The target is the UPF0235 protein Pan181_32710 from Aeoliella.

Target sequence: MLDLEIQGDAVLLPVKARAGGRVNGATGVRQGALLVSVTQVAEKGKANKAIAAVLAKLLGCSKSQLDLVRGATSSEKVFLVSGVGVEAIQDRVKQILGDA

Starting minibinder sequence: SDALYDQLTWDNADVFIKYAIQEDDSEEVIAIKLAVVSQALRSMYETAKAQGYSDEEIEETLREIVENFYPDDEEARNYLLAVVDEIVQ

The predicted pose of the binder on its target:
């Protein structure tokens, strides 16, 4: 189950990330966090940018609506999502789990 | 195997992100980061061995991890591949 937290008009989205994987994409939920795999390595924030692109595509929003607020150098990250509500995030995540 | 690759890379994602070599790292910092990653590779071998994977499958998987995570850094890649050789022997 995804552990979303409302913060004002935005939502905190916990992410567990893997850099250097074989594919870009959100692949499931683990311990309340969205699992995101990217093919880019972590050097100079390449992985963080790729993760943001995956999230933007998943949520149907622009990258400017996503702010990495915790975990720039950690696999355990938190993104602040503006303009997309908790229910919409949960619905999009449910879509990827059902497509497995 | 794809299952072992996924297990080891997800379980160790933090190490590869936290200790990723950066363009402006000194040689001393690079050596420390490679030492940490080498220790993680040893731990990955022990985990896979305990789960019943053969040395051949573990070696193949660890080599693939190193190659995918260090695609542009020939020096780091060669160092870590030598570590994999040592671990499995």
């Amino acid at each position: 189950m995804l552990d979303l937290e409302i913060q004002g008009d935005a939502v905190l989205l916990p992410v567990k990330a893997r850099a250097g994987g074989r594919v870009n994409g959100a692949t499931g939920v683990r311990q309340g966090a969205l699992l995101v795999s990217v093919t880019q390595v972590a050097e100079k924030g390449k992985a963080n940018k790729a993760i943001a692109a995956v999230l933007a595509k998943l949520l149907g929003c622009s990258k400017s609506q996503l702010d990495l607020v915790r975990g720039a150098t950690s696999s355990e990250k938190v993104f602040l999502v503006s303009g997309v509500g908790v229910e919409a995030i949960q619905d999009r995540v449910k879509q990827i789990l059902g497509d497995a | 195997s794809d299952a072992l690759y996924d297990q080891l890379t997800w379980d160790n994602a933090d190490v590869f992100i936290k200790y990723a070599i950066q363009e402006d790292d000194s040689e001393e910092v690079i050596a420390i980061k490679l030492a940490v990653v080498s220790q993680a590779l040893r731990s990955m071998y022990e985990t896979a061995k305990a789960q019943g994977y053969s040395d051949e499958e573990i070696e193949e998987t660890l080599r693939e991890i190193v190659e995918n995570f260090y695609p542009d850094d020939e020096e780091a890649r060669n160092y870590l591949l030598a570590v994999v050789d040592e671990i499995v022997q």

All structures and binding outcomes described here are computed predictions, and none has been measured experimentally.

The first variant, D14E, lengthens binder Asp14, a first-helix residue that hydrogen-bonds to target loop residues Ser74 and Ser75 and rests against the latter. Swapped into the starting design, it boosts predicted binding and becomes the running best. Glu14 keeps the hydrogen bonds and now packs against Ser74, although binder Asp11 loses its salt bridge to target Arg30. The extra methylene probably lets the carboxylate fit the loop better.

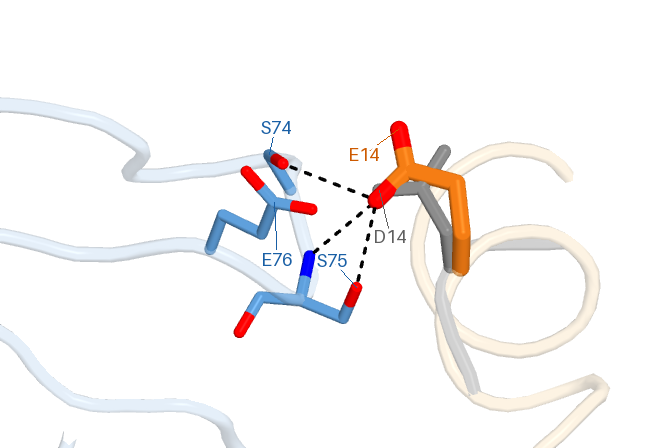
D14E beside target Ser74, Ser75 and Glu76, with the old side chain gray, the new one orange and target residues blue. Here and below, any dashes link polar atoms that lie close in one sampled model; the discussion ignores those that don't recur across predictions.

E14H puts an imidazole in place of the carboxylate that engages those serines. The variant is predicted to bind far more loosely, and Glu14 stays. No reliable bound arrangement emerges, so one can only infer that a rigid, mostly neutral ring cannot reproduce the glutamate's hydrogen bonds.

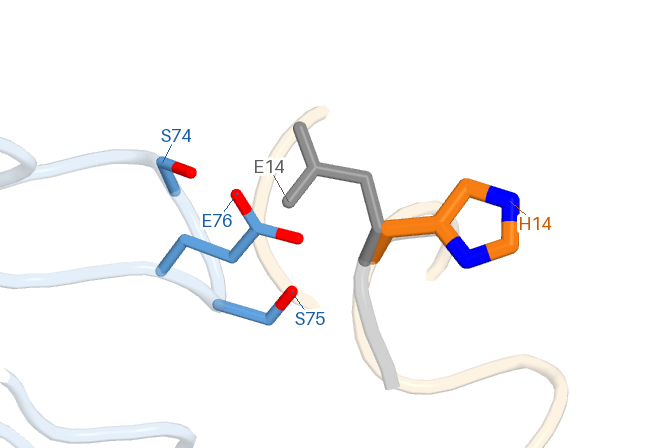
E14H with target Ser74, Ser75 and Glu76.

W10K replaces binder Trp10, which lies in the first helix across target strand residues Lys16, Ala17, Arg18, Leu35, Val36 and Ser37. Predicted binding is sharply down, and Trp10 is retained. The model cannot place this variant with confidence. Lysine lacks the indole's broad face and would bring positive charge near target Lys16 and Arg18, both plausible costs.

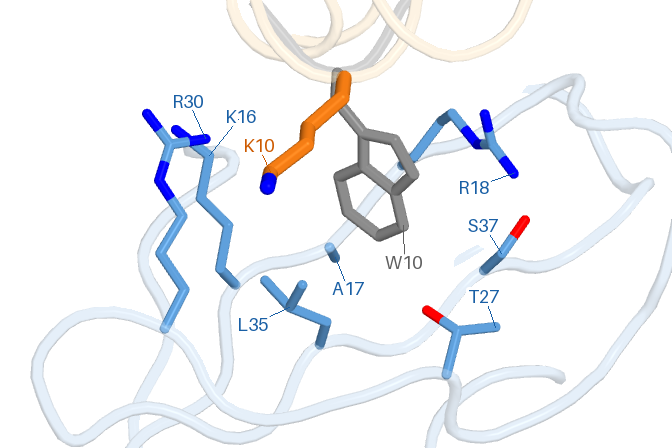
W10K, overlaid on the earlier design's pose, with target Lys16, Arg18, Leu35 and Ser37.

I17F alters binder Ile17, further along that helix, which contacts target Ala19, Ala42, Thr73, Ser74 and Ser75. The replacement boosts predicted binding and joins the running best. Phe17 gives up Thr73 but additionally reaches target Ala17, Arg18, Ala47 and Lys77, while binder Lys18 gains a backbone-to-backbone hydrogen bond with Thr73. The ring appears to fill an alanine-lined hollow more completely than isoleucine does.

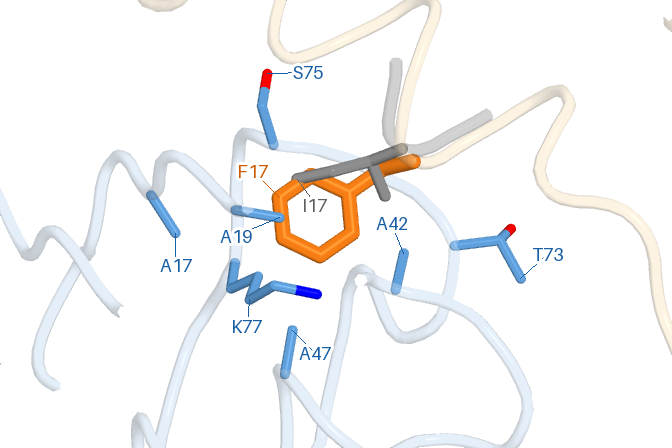
I17F among target Ala17, Ala19, Ala42, Ala47, Thr73, Ser75 and Lys77.

A13S/Q22E changes binder Ala13, a first-helix residue against target Arg18, and binder Gln22, a loop residue hydrogen-bonded to the backbone of target Lys44. The variant is expected to bind much like the running best and is not adopted. Ser13 trades the Arg18 contact for hydrogen bonds to target Ser75 and the Ala17 backbone, and Glu22 keeps the Lys44 bond. The replacements could each be neutral or could offset one another.

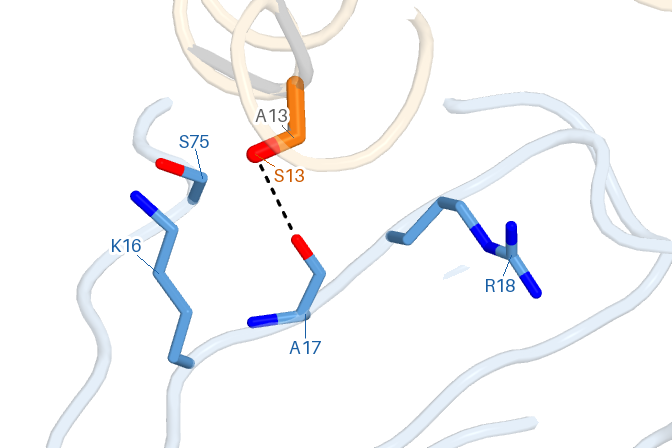
A13S with target Lys16, Ala17, Arg18 and Ser75.

F17T exchanges the binder ring seated among the target's alanines for a small polar side chain. Predicted binding is far down, so Phe17 remains. Thr17 reaches only target Thr73, Ser74 and Ser75. Binder Lys18 loses its backbone bond, and binder Glu23 comes near the like charge of target Glu43. Together with the isoleucine result, this suggests that the hollow rewards nonpolar bulk.

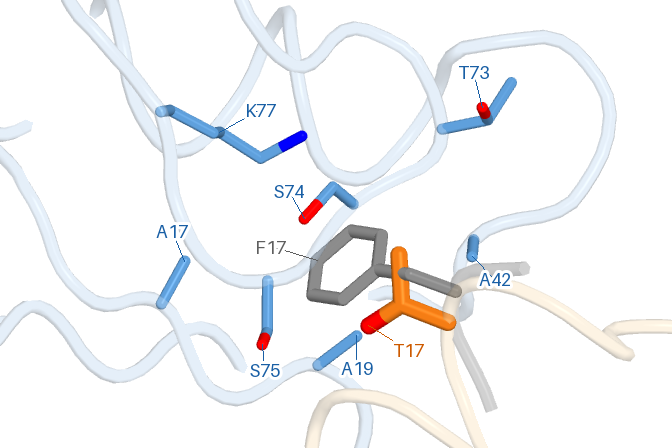
F17T with target Ala17, Ala19, Ala42, Thr73, Ser74 and Ser75.

W10T shrinks the binder tryptophan covering target Lys16 to Arg18, Leu35 and Val36. Swapped into the running best, it impairs predicted binding and is set aside. Thr10 and the backbone of binder Asp6 form hydrogen bonds to target Arg18, but the indole's packing is gone, as is that of binder Ala13. The polar contacts apparently do not repay the lost surface.

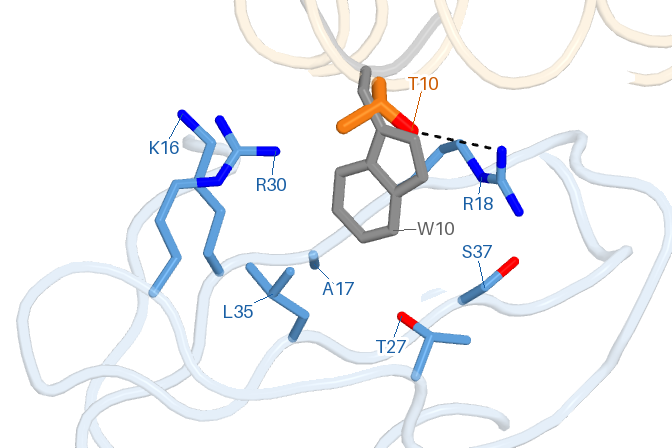
W10T with target Lys16, Ala17, Arg18 and Leu35.

W10E substitutes an acid for the same tryptophan, beside target Lys16 and Arg18. The variant is modelled to bind far more loosely and is dropped. Glu10 only grazes target Arg18 and Arg30. Binder Asp6 again gains a backbone bond to Arg18, but binder Gln22 and Pro71 lose their contacts with target Lys44 and Val41. Since neither charge succeeds here, broad packing is the likely requirement.

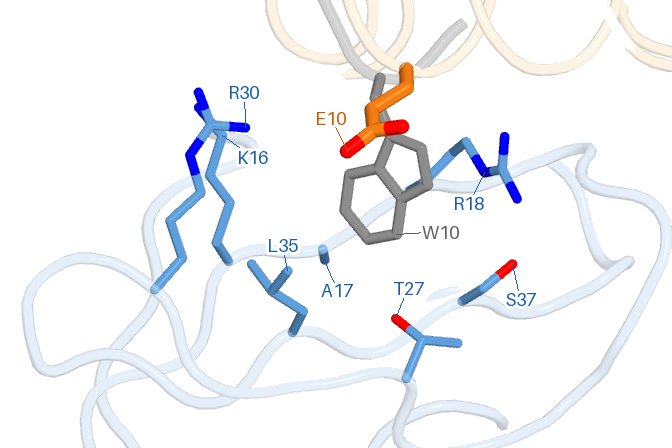
W10E with target Lys16, Arg18, Arg30 and Leu35.

Q22E/T61V alters binder Gln22, bonded to the backbone of target Lys44, and binder Thr61, a third-helix residue with no persistent target contact. Predicted binding is up, and both replacements enter the running best. Glu22 keeps the backbone bond and adds packing against target Glu43, while Val61 stays off the interface. An acid may suit the neighborhood of Lys44, and valine may affect the binder's own packing, but neither replacement is isolated.

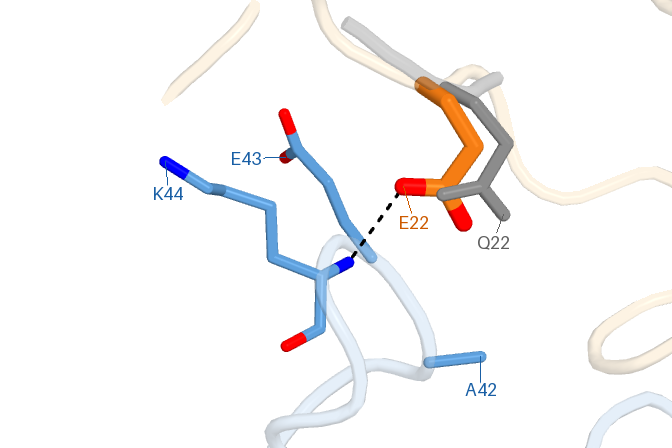
Q22E beside target Ala42, Glu43 and Lys44.

E14D shortens binder Glu14, which packs on target Ser74 and hydrogen-bonds to Ser74 and Ser75. The reversion impairs predicted binding, and Glu14 is kept. Asp14 preserves the hydrogen bonds but not the Ser74 packing, although binder Phe17 picks up target Thr73. As in the first variant, the longer reach seems to matter.

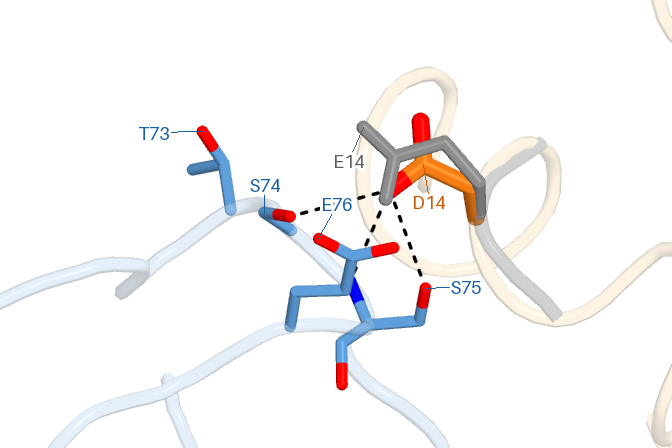
E14D with target Thr73, Ser74, Ser75 and Glu76.

A13S, now alone, adds a hydroxyl to the binder alanine lying against target Arg18. The variant is predicted to bind more loosely and is not retained. Ser13 again bonds to target Ser75 and the Ala17 backbone at the expense of the Arg18 contact. These bonds may not cover the cost of stripping water from the hydroxyl, and serine also favors helices less than alanine does.

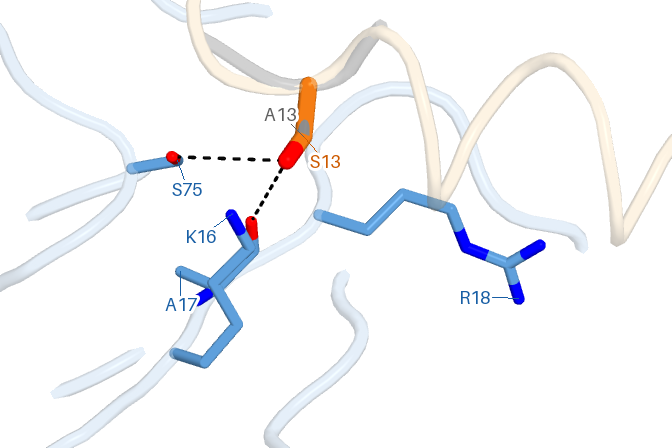
A13S alone, with target Lys16, Ala17, Arg18 and Ser75.

F69Q replaces binder Phe69, in the third helix, which rests on target loop residues Ala19 and Gly20. Predicted binding is essentially flat, and the running best is unchanged. Gln69 hydrogen-bonds to the Ala19 backbone, and binder Trp10 regains contact with target Ser37. Accessible backbone probably lets a polar contact stand in for ring packing here.

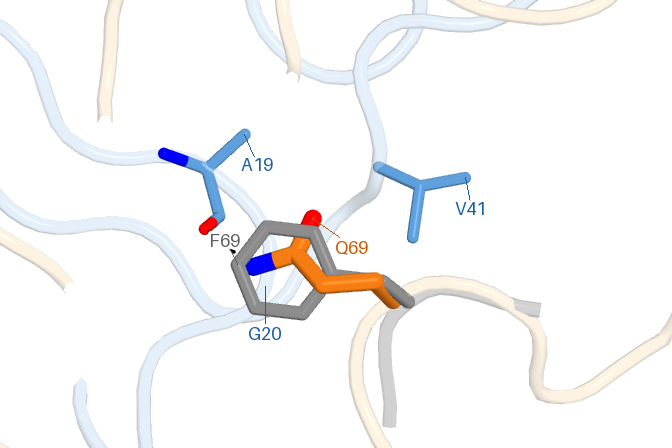
F69Q with target Ala19, Gly20 and Val41.

A13S/E60D changes binder Ala13, against target Arg18, together with binder Glu60, a third-helix residue without lasting target contact. The pair impairs predicted binding and is discarded. Ser13 bonds only to the backbone of target Ala17, Asp60 remains off the interface, and binder Trp10 touches target Ser37. The loss resembles that of A13S alone, so the serine may be enough to explain it.

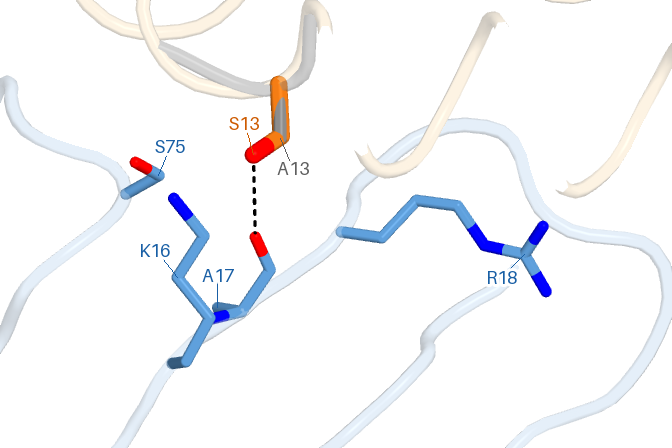
A13S from the A13S/E60D variant, with target Lys16, Ala17, Arg18 and Ser75.

Y5S truncates binder Tyr5, which extends from the first helix to pack on target Arg22 and hydrogen-bond to the Gly20 backbone. The variant is computed to bind far more loosely, and Tyr5 stays. Ser5 makes no lasting contact, and binder Glu22 loses its packing on target Glu43. Serine retains a hydroxyl but presumably lacks both the reach to use it and a surface for the arginine.

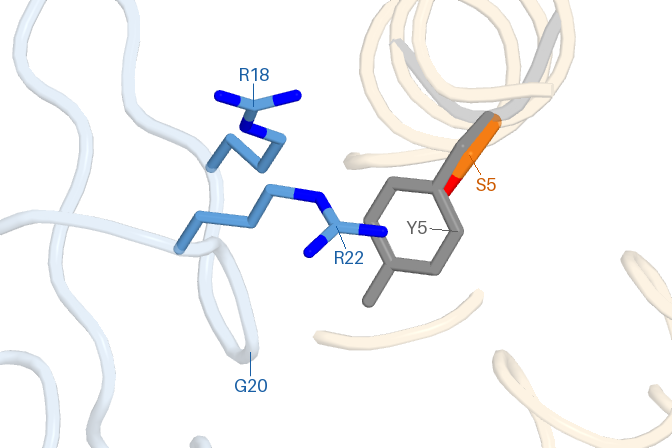
Y5S with target Arg18, Gly20 and Arg22.

E14S swaps the binder glutamate that engages target Ser74 and Ser75 for a short, neutral residue. Predicted binding is steeply down, and the variant is set aside. Ser14 merely brushes target Thr73, Ser74 and Ser75, and new contacts from binder Trp10 to Ser37 and Phe17 to Thr73 do not compensate. Across this position's variants, the loop appears to want a carboxylate, preferably on the longer side chain.

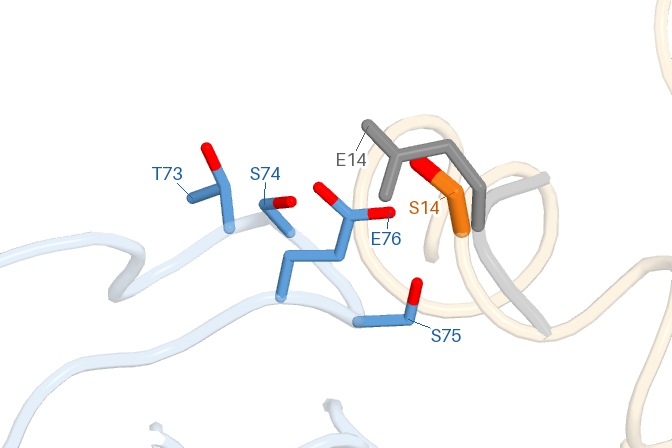
E14S with target Thr73, Ser74, Ser75 and Glu76.

V29T/F69Q combines a change at binder Val29, a second-helix residue with no stable target contact, with removal of the binder ring on target Ala19 and Gly20. The pair leaves predicted binding about the same and is not carried forward. Gln69 again bonds to the Ala19 backbone, and Thr29 stays off the interface. Because F69Q alone is also neutral, V29T seems to matter little.

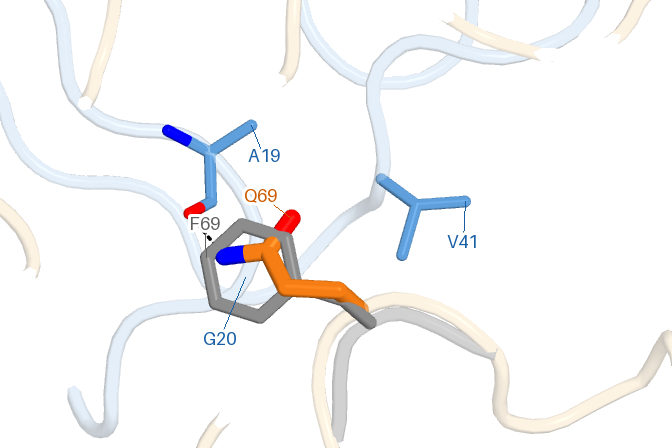
F69Q from the V29T/F69Q variant, with target Ala19, Gly20 and Val41.

A20F/F69W enlarges binder Ala20, a loop residue touching target Ala42, and binder Phe69, against target Ala19 and Gly20. The variant is predicted to bind far more loosely and is dropped. Phe20 packs on target Ala42 and Glu43, but Trp69 scarcely meets the target. Binder Phe16 gains target Ala19 and Val41, whereas Phe17 loses Ala42 and Glu22 loses Glu43 and Lys44. Added bulk may displace this edge of the binder, though either replacement could be responsible.

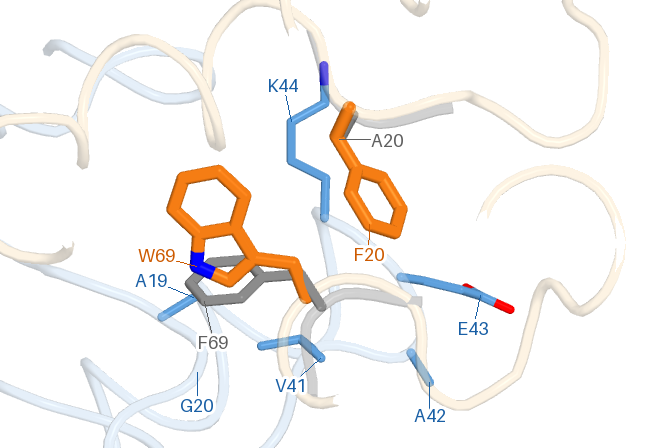
A20F/F69W with target Ala19, Gly20, Val41, Ala42, Glu43 and Lys44.

K18I replaces binder Lys18, whose first-helix backbone hydrogen-bonds to the backbone of target Thr73. Predicted binding is far down, and Lys18 is kept. Ile18 is barely in contact with Thr73. Its branched side chain might disturb the local backbone geometry, but the contacts alone do not explain so large a loss.

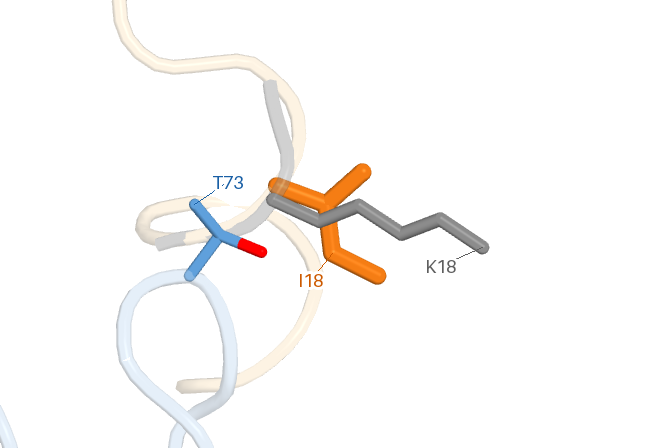
K18I beside target Thr73.

The best design overall carries D14E/I17F/Q22E/T61V. It is predicted to bind far better than the starting design, with a confidently modelled interface.

Final sequence: SDALYDQLTWDNAEVFFKYAIEEDDSEEVIAIKLAVVSQALRSMYETAKAQGYSDEEIEEVLREIVENFYPDDEEARNYLLAVVDEIVQ

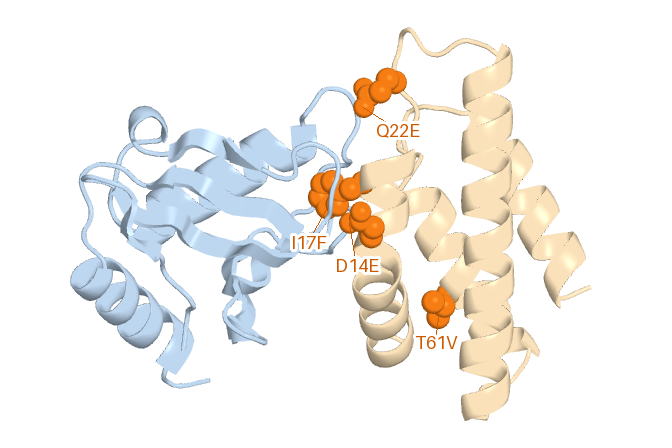
The whole final complex, with the target pale blue, the binder pale orange and side chains that differ from the start as orange spheres.

The predictions favor a binder whose first helix presents large aromatic side chains: Trp10 across the target's strands, Phe17 in the alanine-lined hollow and Tyr5 against target Arg22. They also favor glutamate at binder position 14 for target Ser74 and Ser75, alanine at 13 against target Arg18, and lysine at 18, whose backbone meets target Thr73. Binder Glu22 and Val61 are supported only as a pair, and position 69 accepts phenylalanine or glutamine. Salt bridges from binder Asp2 and Glu64 to target Arg22, Asp6 to Arg18 and Glu23 to Lys44 are present in both the starting and final designs but remain untested.

The predictions disfavor small or charged residues in place of the first-helix aromatics, serine or histidine at binder position 14, serine at 13, isoleucine at 18, and enlarging positions 20 and 69 together. On this target, a new hydrogen bond generally does not make up for lost packing along the first helix.